Mutating a minibinder against a Pseudomonas DUF1652 protein

The target is a DUF1652 domain-containing protein from Pseudomonas.

Target sequence: MFLSALELRNIIESSFLPKRCQCTLTPELSMTVKVFGDHQTDQVDLLVSGIDASHLNGCREINDLIAGLRSDLAQQTSAHHYAPRSKAG

Starting binder: SEIEKFFREAFRILSEFLDNGGEISAKEAKKMLRKKKKRAKHSPEKQAIVENFLSIVEKEEKAEEEN

Modelled complex:
Amino acid sequence: MFLSALELRNIIESSFLPKRCQCTLTPELSMTVKVFGDHQTDQVDLLVSGIDASHLNGCREINDLIAGLRSDLAQQTSAHHYAPRSKAG
Amino acid sequence: SEIEKFFREAFRILSEFLDNGGEISAKEAKKMLRKKKKRAKHSPEKQAIVENFLSIVEKEEKAEEEN
Repeated sequence: MFLSALELRNIIESSFLPKRCQCTLTPELSMTVKVFGDHQTDQVDLLVSGIDASHLNGCREINDLIAGLRSDLAQQTSAHHYAPRSKAG
Repeated sequence: SEIEKFFREAFRILSEFLDNGGEISAKEAKKMLRKKKKRAKHSPEKQAIVENFLSIVEKEEKAEEEN
């Protein structure tokens, strides 16, 4: 595998610093990323599950994942409630 | 944010080492990352980022030497 599960989780979690982030990975390589709010440690600003980590075989793929997660986080924190969005894919 | 920018800069160094047949050597990657670490000595967050990336470079360097 390109990077170990621990290395991959550490990269994803550190990409959101100073925000607290919890990245978990199943033995089947299904990844869940949870990014917490700044004000309260219980508040979740972003939760994405079902990420297929088996396709993270290079730094480009990891960078694309991080960029997508940051885009989702930015949309959720800047979203006003007049126009709902649907998930791609 | 300045930590996000630091992450992207450090990750670019890591990616130049890991991808594209090693655009830079492990020695060059470690030198660049250690320089960023020194400039970030007052930020625990930036320290954690660069220490993680240095660990990855060192692990891959050892794996190649064993082959």

Every structure and binding outcome here comes from computation, and none has been measured.

The starting design is the first reference, and the first variant adds F11E/I56F. Binder Phe11, on helix 1, rests against target Ile11, Cys59, Ile62 and Asn63, while binder Ile56, on helix 3, meets target Glu7 and Ile11. Incorporating the pair is predicted to reduce affinity sharply. No reliable bound structure emerges. Burying a charge among largely nonpolar residues is a likely cost, though the bulkier Phe56 could contribute.

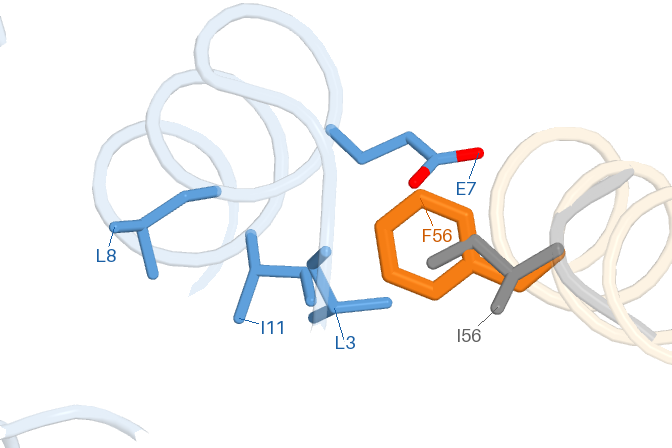
I56F overlaid on the reference pose near target Leu3, Glu7, Leu8 and Ile11, with the old side chain gray, the new one orange and target residues blue. In every panel, a dashed line is a polar contact in that particular model; only those that persist from model to model count as bonds in the text.

I3L/F11R/I56T changes the same two positions plus binder Ile3, which touches target Leu17 and Pro18 from helix 1. For this binder, the combination is expected to hinder binding greatly. Its placement is uncertain, but a charged arginine and a small, polar threonine plausibly make poor neighbors for target Ile11.

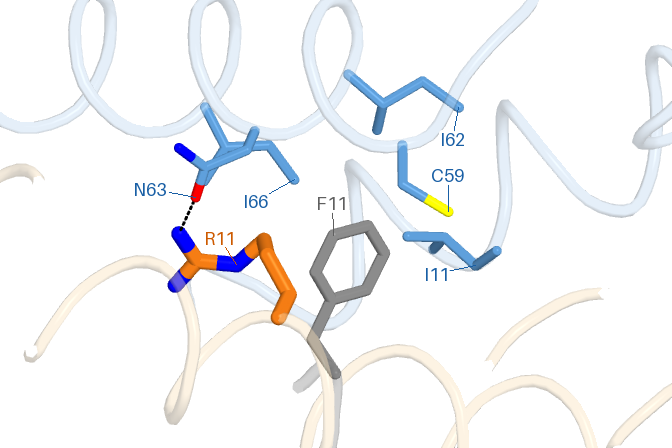
F11R beside target Ile11, Cys59, Ile62, Asn63 and Ile66.

F11T/L18P alters binder Phe11 along with Leu18, which lies against target Phe2 and Cys59. With these mutations, the modelled complex seems far more loosely bound. There are no dependable contacts to inspect. Proline lacks a backbone hydrogen-bond donor and may distort helix 1, while threonine offers less nonpolar surface than phenylalanine.

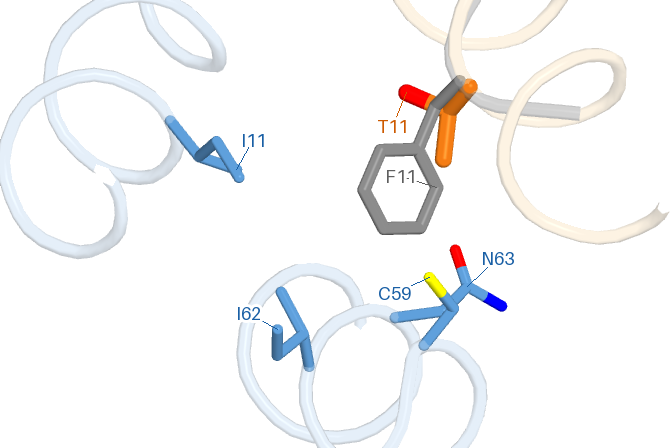
F11T overlaid on the reference pose near target Ile11, Cys59, Ile62 and Asn63.

E4Q/L14M/D19G spans helix 1. Binder Glu4 forms a salt bridge with target Arg70, Leu14 grazes target Ile11, and Asp19 hydrogen-bonds to the backbone of target Cys59. As for binding, the prediction is a much looser hold. The model settles on no clear arrangement. Glycine cannot supply the side-chain hydrogen bond and tends to weaken helices, though its effect is not isolated.

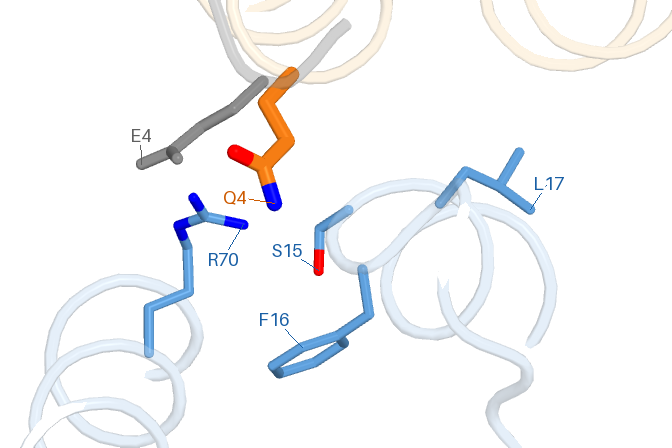
E4Q with target Ser15, Phe16, Leu17 and Arg70.

F7V/I49G/K59H involves both contacting helices. Binder Phe7 sits against target Ser14, Ser15 and Ile66, binder Ile49 covers target Leu17, and binder Lys59 pairs with target Glu7. In this model, the mutations appear to leave the binder far worse at binding. All three replacements only brush the target. Binder Leu14 and Leu18 find new contacts, but Phe11 loses target Ile62 and binder Arg8 comes near the like-charged target Arg70. Shrinking two hydrophobic side chains probably leaves the interface underfilled.

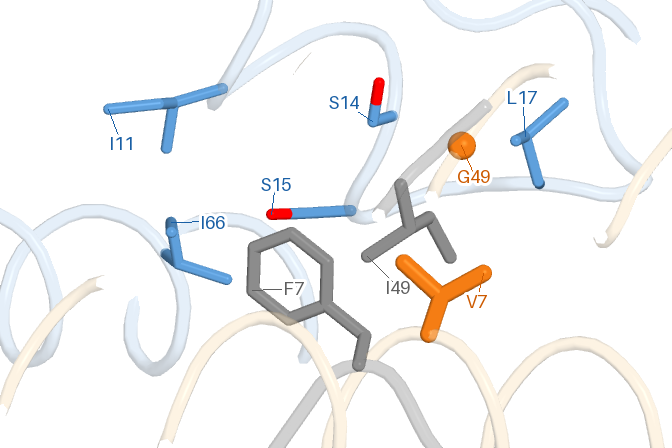
F7V and I49G with target Ile11, Ser14, Ser15, Leu17 and Ile66.

E4K/F7L/D19S replaces the binder's partners for target Arg70, the Ser14/Ser15/Ile66 patch and Cys59, respectively. Incorporating it is predicted to lower affinity greatly. No trustworthy pose results. Lysine may repel target Arg70, leucine lacks the broad ring, and serine may not reach the target backbone.

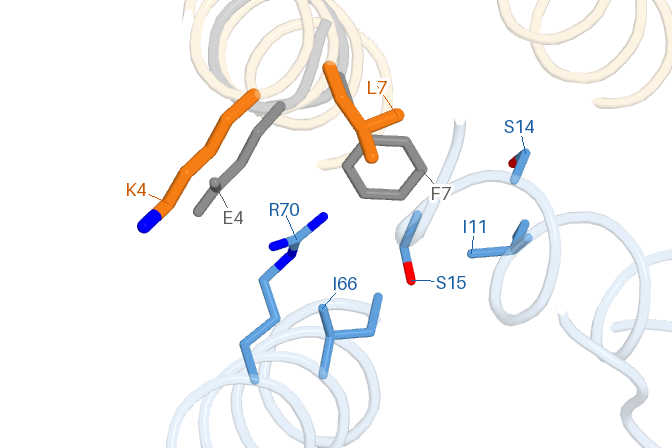
F7L and E4K overlaid on the reference pose near target Ser14, Ser15, Ile66 and Arg70.

F11M/S15R changes two binder residues a helical turn apart, both touching target Cys59. For this binder, the pair is computed to hinder binding severely. The complex is too uncertain to explain why. Methionine is still hydrophobic, so one suspect is the new arginine, whose charge could be unwelcome near target Arg60.

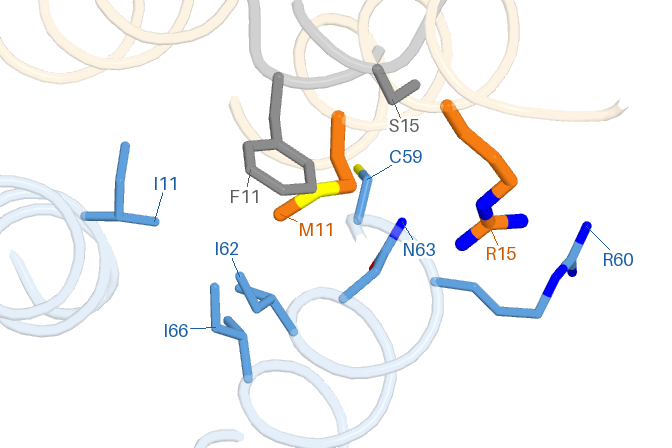
F11M and S15R with target Ile11, Cys59, Arg60, Ile62 and Asn63.

S15T/F53A alters binder Ser15, against target Cys59, and Phe53, which only skims target Ile11 from helix 3. With this pair, the predicted complex seems much more loosely bound. It has no well-defined pose. The lost ring may have supported the binder's own fold, and the branched threonine may suit the helix poorly.

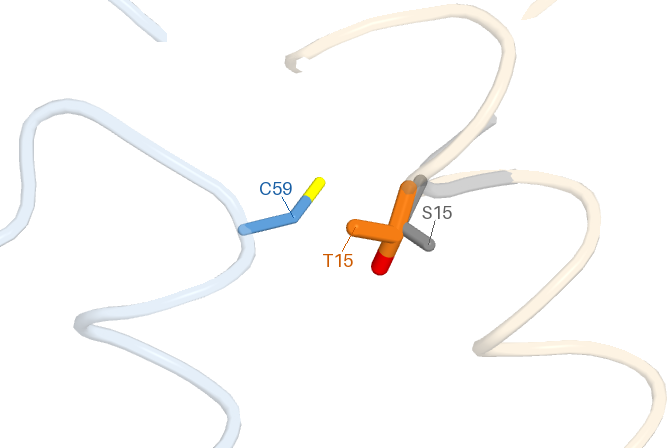
S15T overlaid on the reference pose beside target Cys59.

I49K/K59Y replaces the helix 3 residues that cover target Leu17 and pair with target Glu7. On this binder, the expected result is far looser binding. The model cannot place the variant reliably. Giving up a hydrophobic contact and a salt bridge together is a plausible cause.

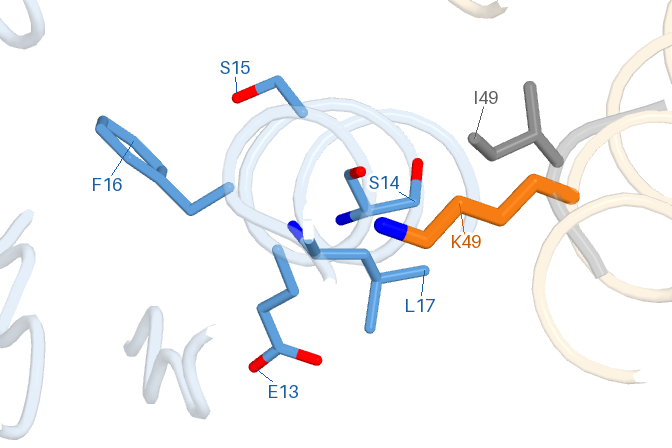
I49K overlaid on the reference pose near target Glu13 through Leu17.

R8D/A48K/E60H changes one residue on helix 1 and two on helix 3, none in consistent contact with the target. In this model, the mutations appear to leave the binder better at binding, and the variant becomes the reference. Binder Asp8 forms a salt bridge with target Arg70, Lys48 lies against target Leu17, and His60 hydrogen-bonds to target Glu7, which loses its bridge to binder Lys59. Reversing the charge near Arg70 likely turns repulsion into attraction, but any of the three could drive the gain.

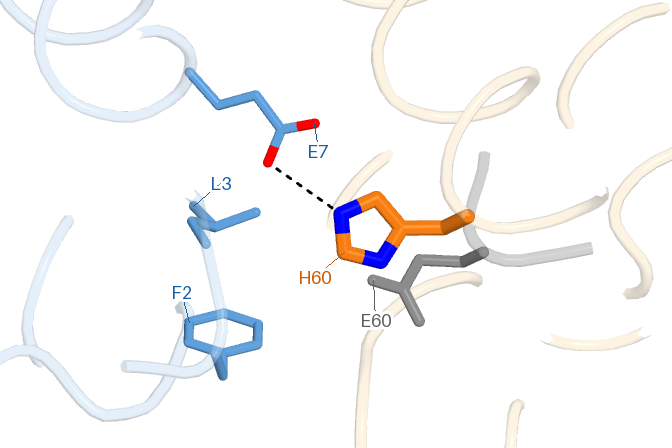
E60H with target Phe2, Leu3 and Glu7.

E4D/S15E/E45D is made on this new reference. Binder Glu4 pairs with target Arg70, Ser15 touches target Cys59, and Glu45, on helix 3, meets target Leu17 and Pro18. Incorporating the set is predicted to leave affinity about the same, so it is not kept. Each replacement retains those contacts, although binder Ile3 slips off target Pro18 and Ile49 off target Leu17. The shorter acids apparently still reach far enough.

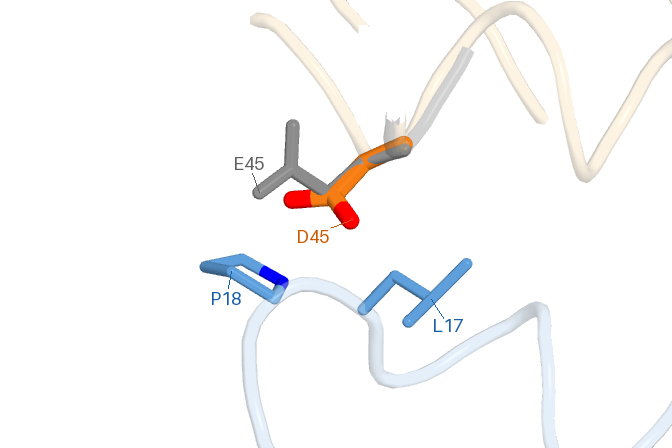
E45D beside target Leu17 and Pro18.

E4I/K48R/I49D changes one of the binder's acids at target Arg70 and two of its residues on target Leu17. For this binder, the set is expected to hinder binding greatly. Ile4 makes only glancing contacts, Arg48 has no stable partner, and Asp49 hydrogen-bonds to target Ser14. Contacts shift elsewhere too, with binder Ile56 leaving target Ile11. The new hydrogen bond probably cannot repay the lost nonpolar cover on Leu17.

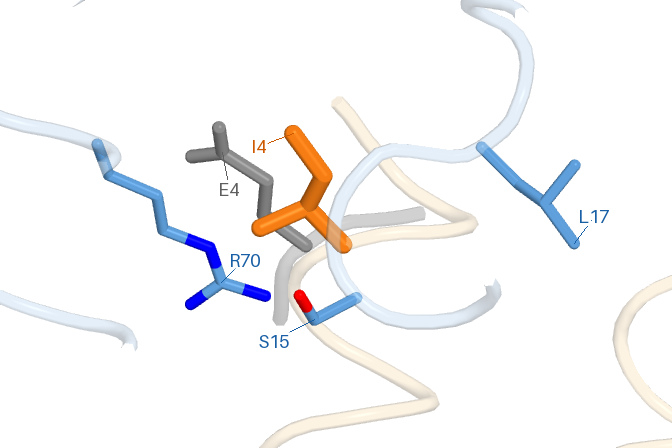
E4I with target Ser15, Leu17 and Arg70.

I3V/K59R shortens binder Ile3, on target Leu17 and Pro18, and replaces Lys59, which now just grazes target Leu6 and Glu7. With this pair, the modelled complex seems about as tightly bound, and the reference stands. Val3 keeps both contacts. Arg59 bridges to target Glu7 and hydrogen-bonds to the backbone of target Phe2, but binder His60 loses its bond to Glu7, so gains and losses may cancel.

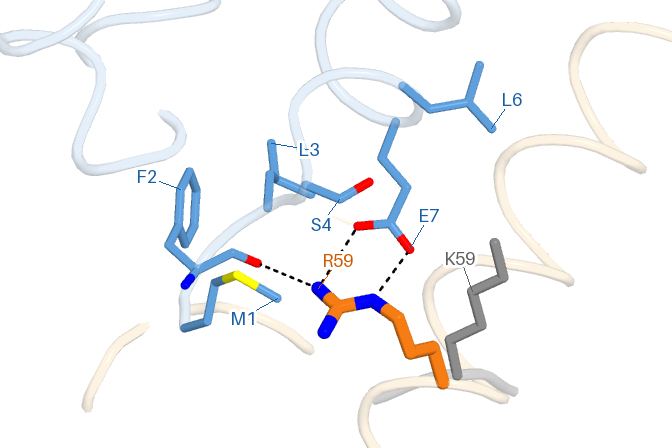
K59R with target Met1, Phe2, Leu6 and Glu7.

L18F/I49A/K59E alters binder Leu18 at target Phe2 and Cys59, Ile49 at target Leu17, and Lys59 near target Glu7. Here the prediction is much looser binding. Phe18 adds a contact with target Leu3, but Ala49 no longer reaches Leu17, and Glu59 puts an acid beside Glu7. Lost packing and charge repulsion plausibly outweigh anything the ring adds.

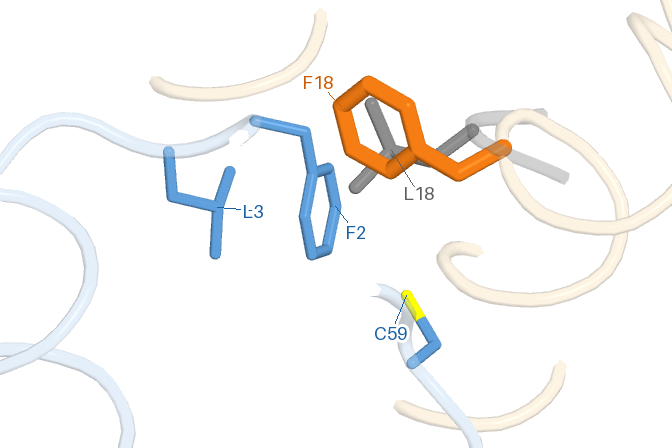
L18F with target Phe2, Leu3 and Cys59.

I3V/N52T again trims the binder residue on target Leu17 and Pro18, and changes Asn52, which lightly touches target Asn10 and Ser14 from helix 3. In this model, the pair appears to leave the binder no better or worse at binding, and it is set aside. Val3 holds its contacts and Thr52 settles against Asn10, perhaps too small a change to matter.

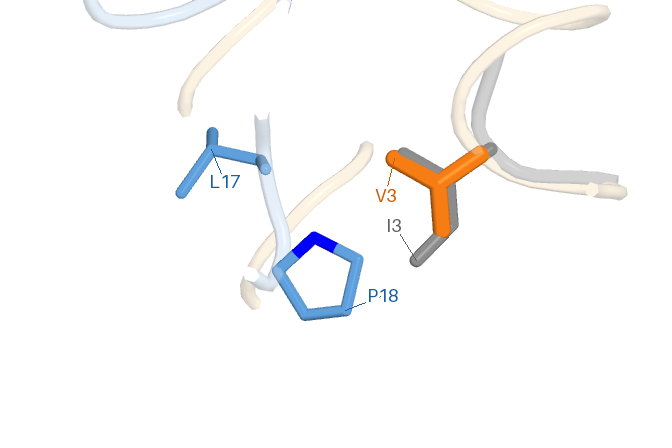
I3V beside target Leu17 and Pro18.

E45D/N52T combines the same mutation near target Asn10 with a shortening of binder Glu45, on target Leu17 and Pro18. Incorporating both is not expected to alter affinity appreciably, so the reference stays. Asp45 keeps its partners and Thr52 meets Asn10, while binder Phe11 loses target Asn63. Both positions seem to accept modest polar substitutions.

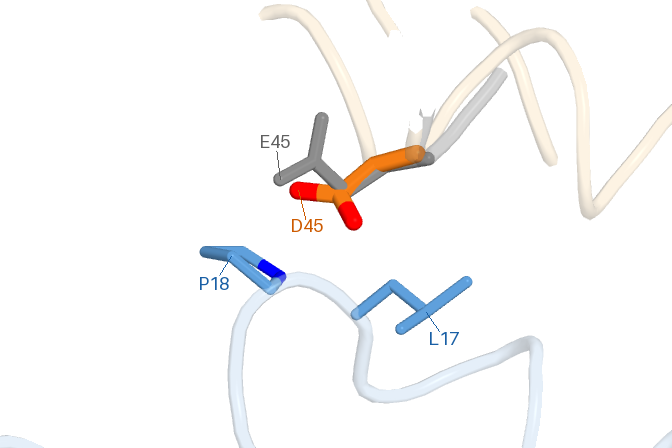
E45D with target Leu17 and Pro18.

E4M/F11I/S15Y changes binder Glu4 at target Arg70, Phe11 in the patch around target Ile11 and Ile62, and Ser15 at target Cys59. For this binder, the set is predicted to be roughly binding-neutral, and it is not carried forward. Met4 touches Arg70 without a salt bridge, the binder's new Ile11 only skims the target, and Tyr15 covers target Cys59 and Asn63. Tyrosine may make up for the missing ring, and binder Asp8 may make the charge at position 4 dispensable.

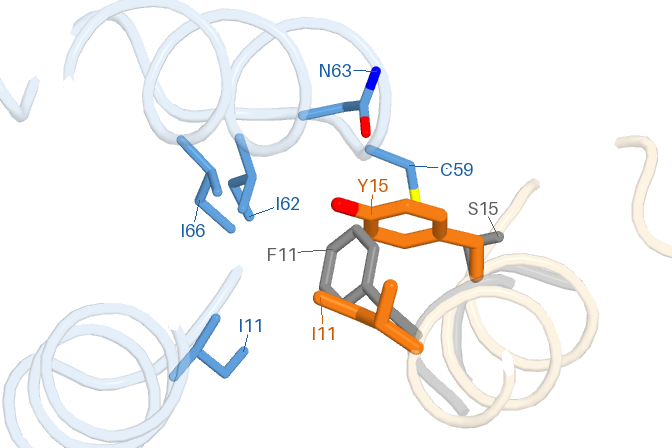
F11I and S15Y with target Ile11, Cys59, Ile62, Asn63 and Ile66.

K59R/A63E lies toward the end of helix 3, where binder Lys59 brushes target Leu6 and Glu7 and Ala63 has no regular partner. With this pair, the modelled complex seems more tightly bound, and the variant becomes the reference. Arg59 bridges to Glu7, and both it and binder His60 hydrogen-bond to the backbone of target Met1 and Phe2, with His60 releasing Glu7. Binder Ile56 gains target Leu3, while Phe11 loses target Asn63. Engaging the target's N-terminus probably helps. Although Glu63 only grazes Met1, K59R brought no predicted gain alongside I3V, so arginine cannot take sole credit.

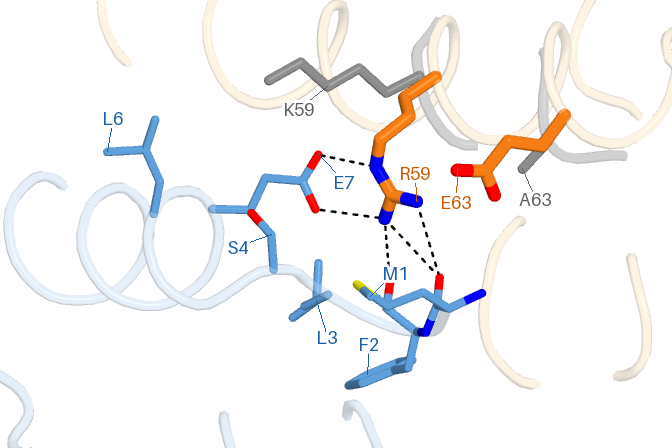
K59R and A63E with target Met1, Phe2, Leu3 and Glu7.

F53V/I56V shrinks binder Phe53, at the edge of target Ile11, and Ile56, which touches target Leu3, Glu7 and Ile11. The computed result is looser binding than the reference. Val53 still skims Ile11, but Val56 loses it, and binder His60 drops its bond to target Met1. Thinner packing, at the interface or within the binder, is the likely cause.

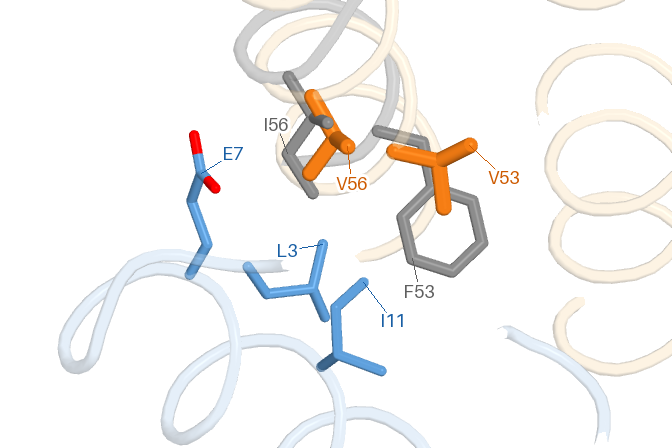
I56V and F53V with target Leu3, Glu7 and Ile11.

The best design overall carries R8D/A48K/K59R/E60H/A63E. It has a confidently modelled interface and is predicted to bind far better than the start.

Final binder: SEIEKFFDEAFRILSEFLDNGGEISAKEAKKMLRKKKKRAKHSPEKQKIVENFLSIVERHEKEEEEN

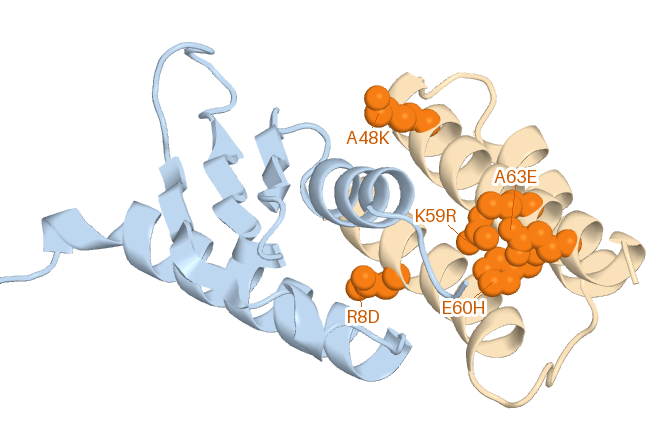
The final complex, with the target pale blue, the binder pale orange and side chains that differ from the start as orange spheres.

The predictions favor a hydrophobic face across binder helices 1 and 3: Phe7 against target Ser14, Ser15 and Ile66, Phe11 and Ile56 around target Ile11, Leu18 on target Phe2 and Cys59, and Ile49 on target Leu17, with Lys48 alongside. Around that face they favor complementary polar groups, namely acids at binder positions 4 and 8 for target Arg70, Asp19 for the backbone of target Cys59, Arg59 for target Glu7, and Arg59 with His60 for the target's N-terminal backbone. Binder positions 3, 45 and 52 tolerate conservative changes, and Met4, Ile11 and Tyr15 are tolerated together.

The predictions disfavor variants with charged or polar residues at binder position 11, small or charged ones at 49, smaller ones at 7, 53 or 56, or helix breakers at 18 and 19. Because every variant combines mutations, these preferences for individual positions remain inferences.